# Mutating a minibinder against a PIN domain-containing protein

The target is a PIN domain-containing protein from Cyanophyceae.

Target sequence: MIHVVNLCEVYYNFYCDIGESETEKLIQELSDINIKTRFDLSSKFWRQVSQYKALIKRISLADCFALTLANQEKGILLTSDRKEFEPIIPLNICQINFIR

Starting binder: QIKPKNGHNYSPSSLKIIQSLINIVEYLGLPDSKLYKRLKEIQSDAIEFLIYFNPDGTPKSKKEIGEAIEEVKRIVENPEGVSPNIVVPKDLQ

Here is the predicted structure of the unmutated complex.
Amino acid sequence: MIHVVNLCEVYYNFYCDIGESETEKLIQELSDINIKTRFDLSSKFWRQVSQYKALIKRISLADCFALTLANQEKGILLTSDRKEFEPIIPLNICQINFIR
Amino acid sequence: QIKPKNGHNYSPSSLKIIQSLINIVEYLGLPDSKLYKRLKEIQSDAIEFLIYFNPDGTPKSKKEIGEAIEEVKRIVENPEGVSPNIVVPKDLQ
Repeated sequence: MIHVVNLCEVYYNFYCDIGESETEKLIQELSDINIKTRFDLSSKFWRQVSQYKALIKRISLADCFALTLANQEKGILLTSDRKEFEPIIPLNICQINFIR
Repeated sequence: QIKPKNGHNYSPSSLKIIQSLINIVEYLGLPDSKLYKRLKEIQSDAIEFLIYFNPDGTPKSKKEIGEAIEEVKRIVENPEGVSPNIVVPKDLQ
């Protein structure tokens, strides 16, 4: 699963490079392998996002969406961004697996 | 005058996202997916562009090509700084 805020960042980068049609194909194919888009924006959800951003000022707001989703789903965050996420592991927000 | 294939311009940030997604699909064990095949095609196009062309689409010099090859190798080996950040269930297995 991927939060729609995190999907926006993926979409924007591909849209700039390969245009709308090819980008839409990639988004559909991501869904086809069961990476579902999440739209969580309840009052409790976005307050938790804001609390993580305040606690961990160095990470982006978009990263706080991914952390909140992983925490609430009790899931594993898959990321290649070791510099961003390795320092926050001691906070015990969620399990993080780094992809090499 | 040499021009990029397809007319697409790629950035190093785009290659980082492409490579991160490839690595995720491999981690999930889905190399036969349409997504994986499309990502490999886009990766090939992005690598060619970044090695041989400047951001404005003009060709690089031979010296610049050598430097671009090394940068592309670093990104493919370790796409840091830009990641799609995907959440998966713990109860796989």

All structures and binding effects here are computed, not measured.

## H8R and N85P

Q: The starting binder is the first reference, the best design so far. Its loop residue H8 rests on target I18, while N85, in another loop, hydrogen-bonds to target D63 and T79 and touches F85. If H8R and N85P were the only differences, would predicted binding stay the same?

A: Yes, roughly, so the reference stands. R8 still meets I18. P85 gives up the hydrogen bonds but lies against target N6, A66 and L77, which may compensate.

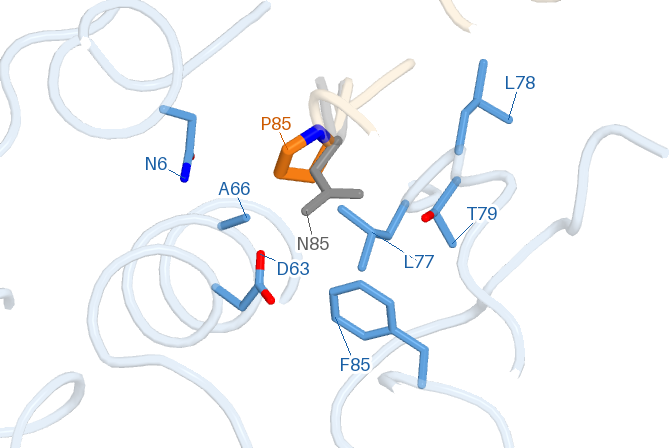
N85P near target D63, A66 and T79, with the old side chain gray, the new one orange and target residues blue. Throughout, dashed lines are the polar contacts of just the one model drawn; only those that persist from model to model count as bonds in the text.

## L30K

Q: Binder L30, in the loop after helix 1, touches target I33. Is L30K a predicted gain, loss or neutral change?

A: A gain, and this variant becomes the reference. K30 has no steady target contact, while binder L39 now reaches target L26. Lysine may suit this loop better, though the contacts do not establish why.

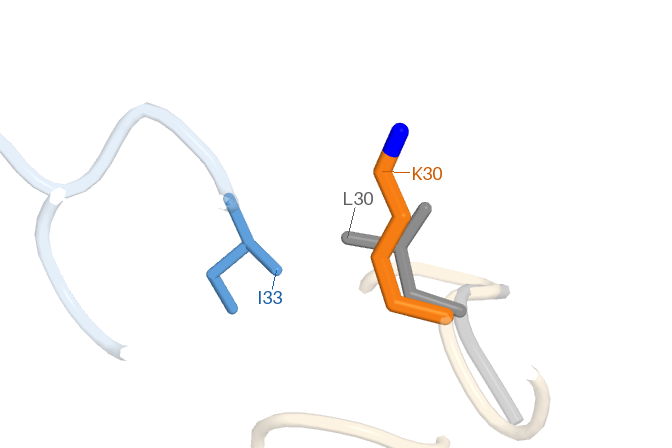
L30K beside target I33.

## N85H and V88I

Q: Binder N85 bonds to target D63 and T79. V88, in the binder's strand, pairs with the backbone of target I76 and touches L78. Are N85H and V88I predicted to be harmful or helpful?

A: Harmful, apparently, and both are dropped. Each keeps its contacts, and H85 adds target A66 and L77. However, binder E80 and S83 lose hydrogen bonds to the target, so extra bulk at either position may displace their loop.

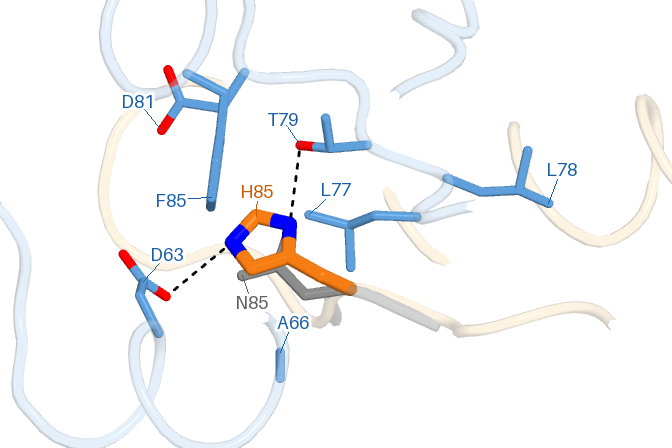
N85H among target D63, A66, L77 and T79.

## N23V and R38K

Q: Binder N23, in helix 1, touches target I99. R38, in helix 2, forms salt bridges with target E22 and E29. Are N23V and R38K bad news for predicted binding?

A: Yes, and neither is kept. V23 touches I99 and R100, but K38 bridges only to E22. Lysine probably cannot span both glutamates as arginine's broad tip does, although N23V may also contribute.

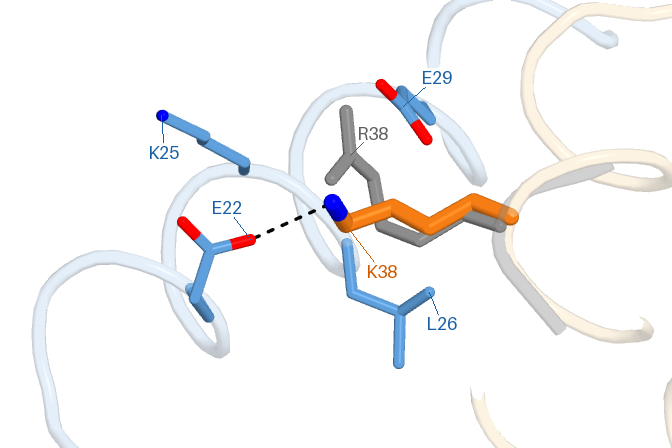
R38K with target E22, K25, L26 and E29.

## N9K

Q: Binder loop residue N9 only grazes target C16 and D17. Up, down or flat: predicted binding after N9K?

A: Flat, so the reference stays. K9 merely brushes D17, probably too loosely for the opposite charges to help.

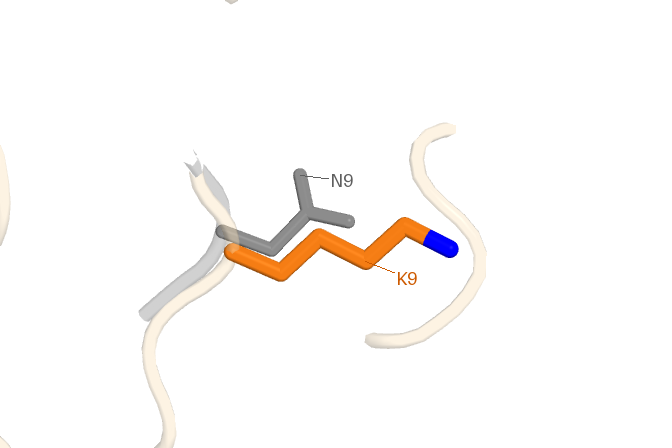
N9K, with no target residue close enough to draw.

## V82A

Q: Binder loop residue V82 hydrogen-bonds through its backbone to target S80. With V82A alone, would predicted binding stay the same?

A: Yes, about the same, and it is not adopted. A82 loses that bond and just skims target D81, suggesting that the bond and the valine side chain are dispensable.

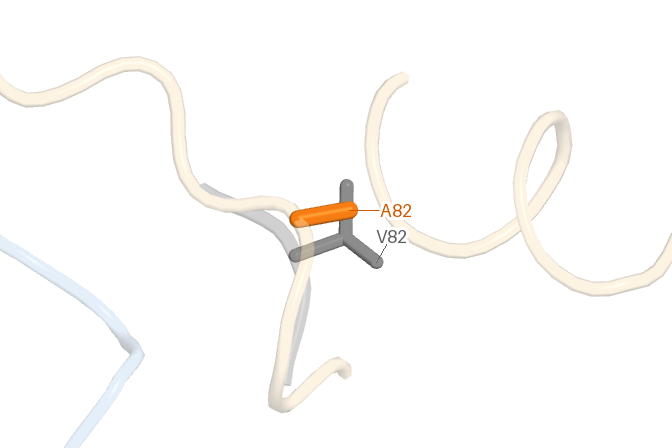
V82A, with no target residue near enough to show.

## I47V, E70K and V82A

Q: Binder I47 in helix 2 and E70 in helix 3 have no steady target contact, while V82 bonds to target S80. Is combining I47V, E70K and V82A a predicted gain, loss or neutral change?

A: Neutral, leaving the reference unchanged. V47 and K70 remain off the interface and A82 again skims target D81, which probably explains why even a charge reversal matters little.

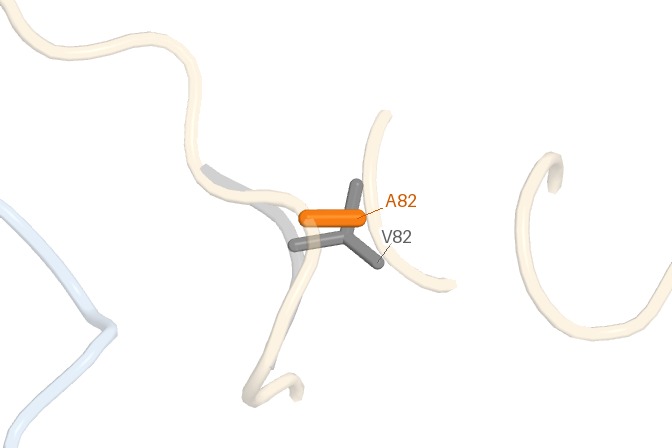
V82A in the triple variant, with no target residue in drawing range.

## N9K, I24T and L35A

Q: Binder N9 grazes target C16 and D17, I24 in helix 1 grazes target I99, and L35 in helix 2 lies against target E29, L30 and I33. Do predictions make N9K, I24T and L35A harmful or helpful?

A: Helpful, apparently, and all three enter the reference. K9 and T24 make only glancing contact. A35 keeps E29 and L30, while binder V25 takes over I33. Smaller side chains may let the helices settle differently, but no single mutation can be credited.

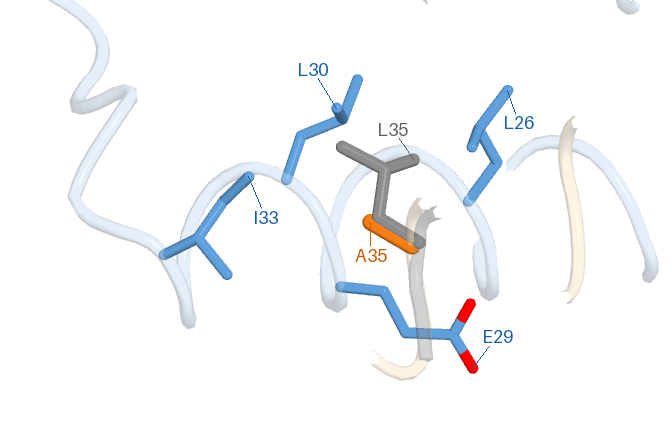
L35A facing target L26, E29, L30 and I33.

## H8R and A35L

Q: Binder H8 touches target I18, and A35 touches target E29 and L30. Are H8R and A35L bad news for predicted binding?

A: Neither good nor bad, so the reference holds. R8 adds a hydrogen bond to the I18 backbone. L35 reaches target L26 and I33, while binder V25 loses I33. This apparent trade casts doubt on alanine as the sole source of the previous gain.

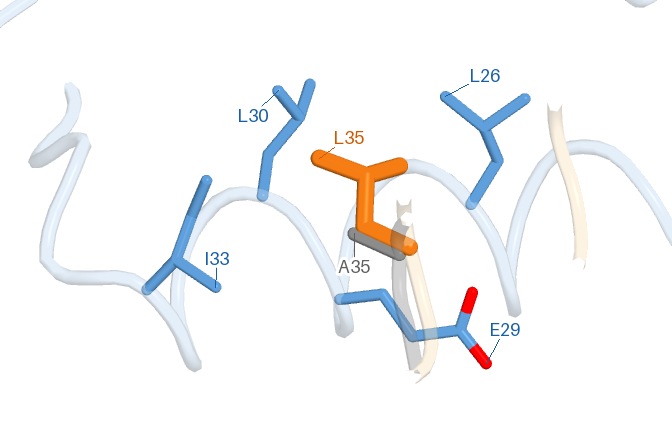
A35L beside target L26, E29, L30 and I33.

## L39M and V82A

Q: Binder L39, in helix 2, sits against target F14 and L26, and V82 bonds to target S80. Up, down or flat: predicted binding after L39M and V82A?

A: Down, and both are discarded. M39 trades F14 for target L30, and the A82 backbone bonds to target D81. Since V82A was neutral earlier, methionine is the likelier cause: branched leucine may fit the aromatic ring better.

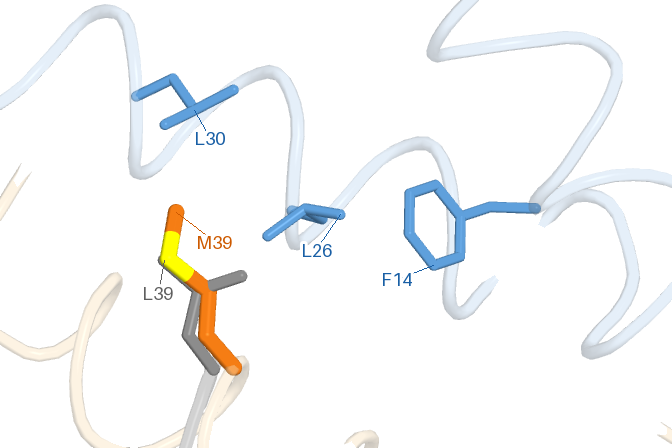
L39M among target F14, L26 and L30.

## R38K and N85V

Q: Binder R38 bridges target E22 and E29, and N85 bonds to target D63 and T79. If only R38K and N85V were introduced, would predicted binding stay the same?

A: No, it would decrease, so the reference remains. K38 again loses E29. V85 touches target A66, L77 and F85, but its side chain cannot hydrogen-bond. Either loss could matter, though proline at 85 was tolerated without those bonds.

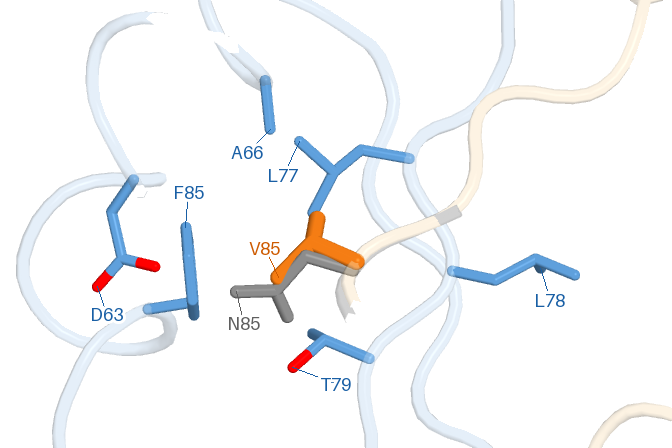
N85V near target D63, A66, L77, T79 and F85.

## E80Q, V82I and I86L

Q: Binder loop residue E80 lies near the like-charged target D81 and bonds to the target K83 backbone. V82 bonds to target S80, and strand residue I86 touches target I2 and I35 while pairing with L78. Are E80Q, V82I and I86L a predicted gain, loss or neutral change?

A: Neutral, and none is retained. Q80 removes the like charge and adds a bond to the S80 backbone, I82 loses its bond, and L86 preserves its contacts. These small changes may cancel or simply matter little.

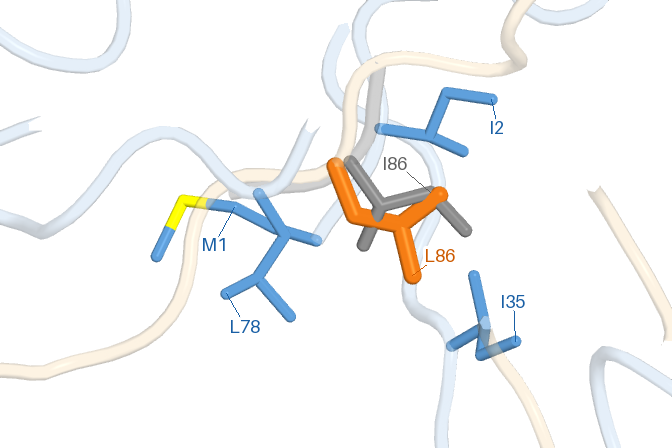
I86L with target M1, I2, I35 and L78.

## I2K and H8R

Q: Binder I2, near the N-terminus, has no steady target contact, while H8 touches target I18. Are I2K and H8R expected to be harmful or helpful?

A: Helpful, apparently, and both join the reference. K2 stays off the interface, and R8 hydrogen-bonds to the I18 backbone. That bond also appeared in an earlier neutral variant, so the contacts alone do not explain the gain.

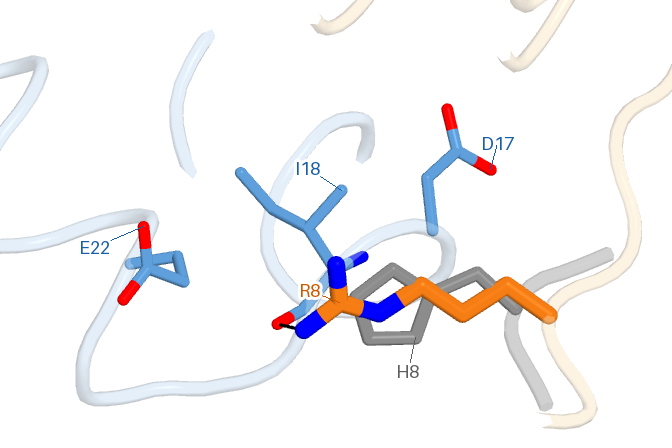
H8R beside target D17, I18 and E22.

## K30L, R38V and V87Q

Q: Binder K30 now touches target I33, and R38 bridges target E22 and E29. Strand residue V87 pairs with the target M1 backbone and nestles against L69, A70 and G75. Are K30L, R38V and V87Q bad news for predicted binding?

A: Yes, very bad news, and all are rejected. L30 still touches I33 but reverses an earlier gain. V38 loses both salt bridges. Q87 keeps the pairing and bonds to the target A66 backbone, yet puts a polar amide in a largely nonpolar pocket. All three may contribute.

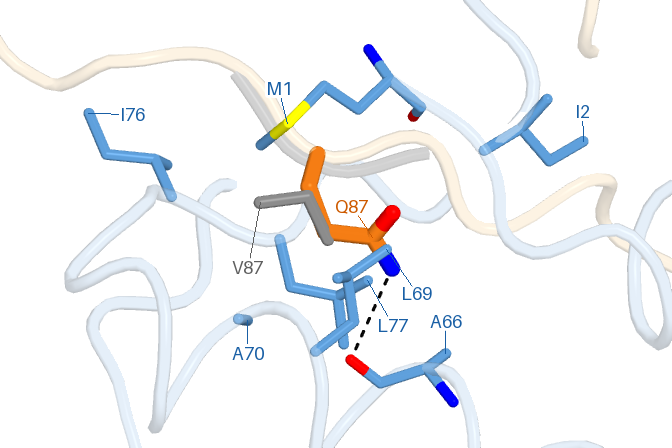
V87Q among target M1, A66, L69, A70 and L77.

## K30R and P84H

Q: Binder K30 touches target I33, and loop residue P84 brushes target I2, N6 and V10. Up, down or flat: predicted binding after K30R and P84H?

A: Flat, with no change of reference. R30 keeps both the charge and the I33 contact. H84 only grazes I2, suggesting a peripheral position.

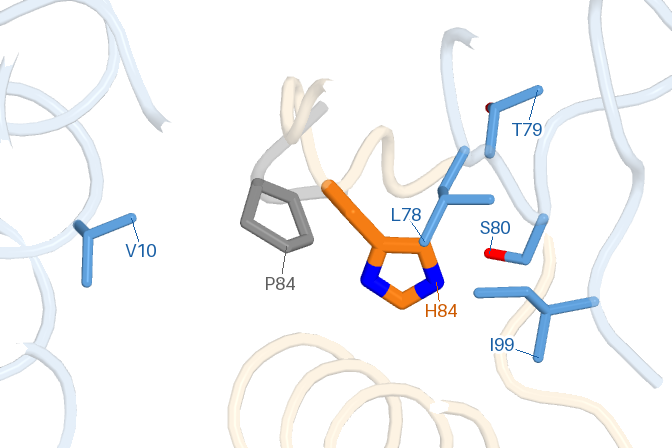
P84H near target V10, L78, T79 and S80.

## K90M

Q: Binder K90, just past the strand, rests on target G75 and I76. If K90M were the only difference, would predicted binding stay the same?

A: Yes, roughly, so K90 stays. M90 touches target I76 and Q95, suggesting that a long side chain serves here with or without charge.

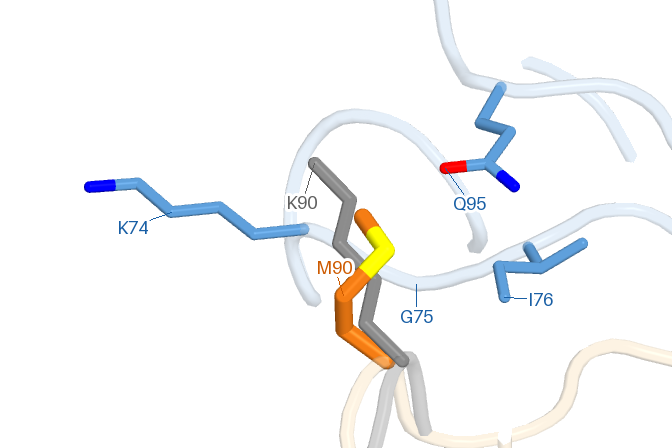
K90M with target K74, G75, I76 and Q95.

## The final design

The best design carries I2K, H8R, N9K, I24T, L30K and L35A. It is predicted to bind far better than the start, with a confidently modelled interface.

Final binder: QKKPKNGRKYSPSSLKIIQSLINTVEYLGKPDSKAYKRLKEIQSDAIEFLIYFNPDGTPKSKKEIGEAIEEVKRIVENPEGVSPNIVVPKDLQ

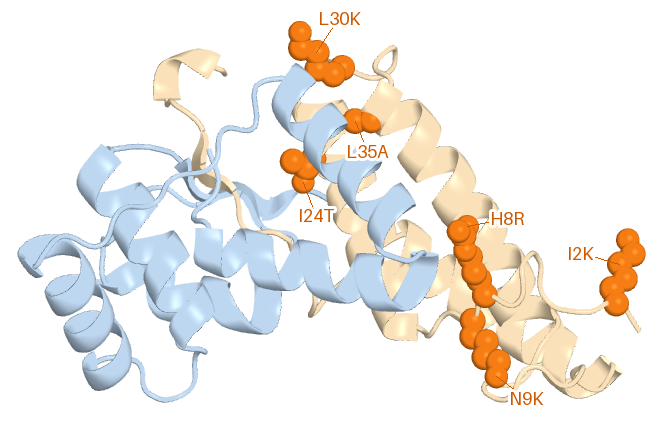
The final complex, with the target pale blue, the binder pale orange and mutated side chains as orange spheres.

## What this target wants

The predictions favor nonpolar binder residues I17, I18, L21, L39 and I42 around target F14, along with arginine at binder position 38 to span target E22 and E29. They also favor a binder strand at 86–88 that pairs with target M1, I76 and L78 and presents nonpolar side chains, with N85 beside it bonding to target D63 and T79. The helix 1 residues and I42 in that cluster were never varied, so their role rests on modelled contacts.

Away from this core, lysine is favored over leucine at binder position 30, and arginine appears comparable. K2, R8, K9, T24 and A35 are supported only in combination, while positions 82 and 90 look tolerant.

The predictions discourage replacing R38, methionine at 39, glutamine at 87, and histidine or valine at 85. Each was tested alongside other mutations, so the blame is inferred, and the warning is most consistent for R38.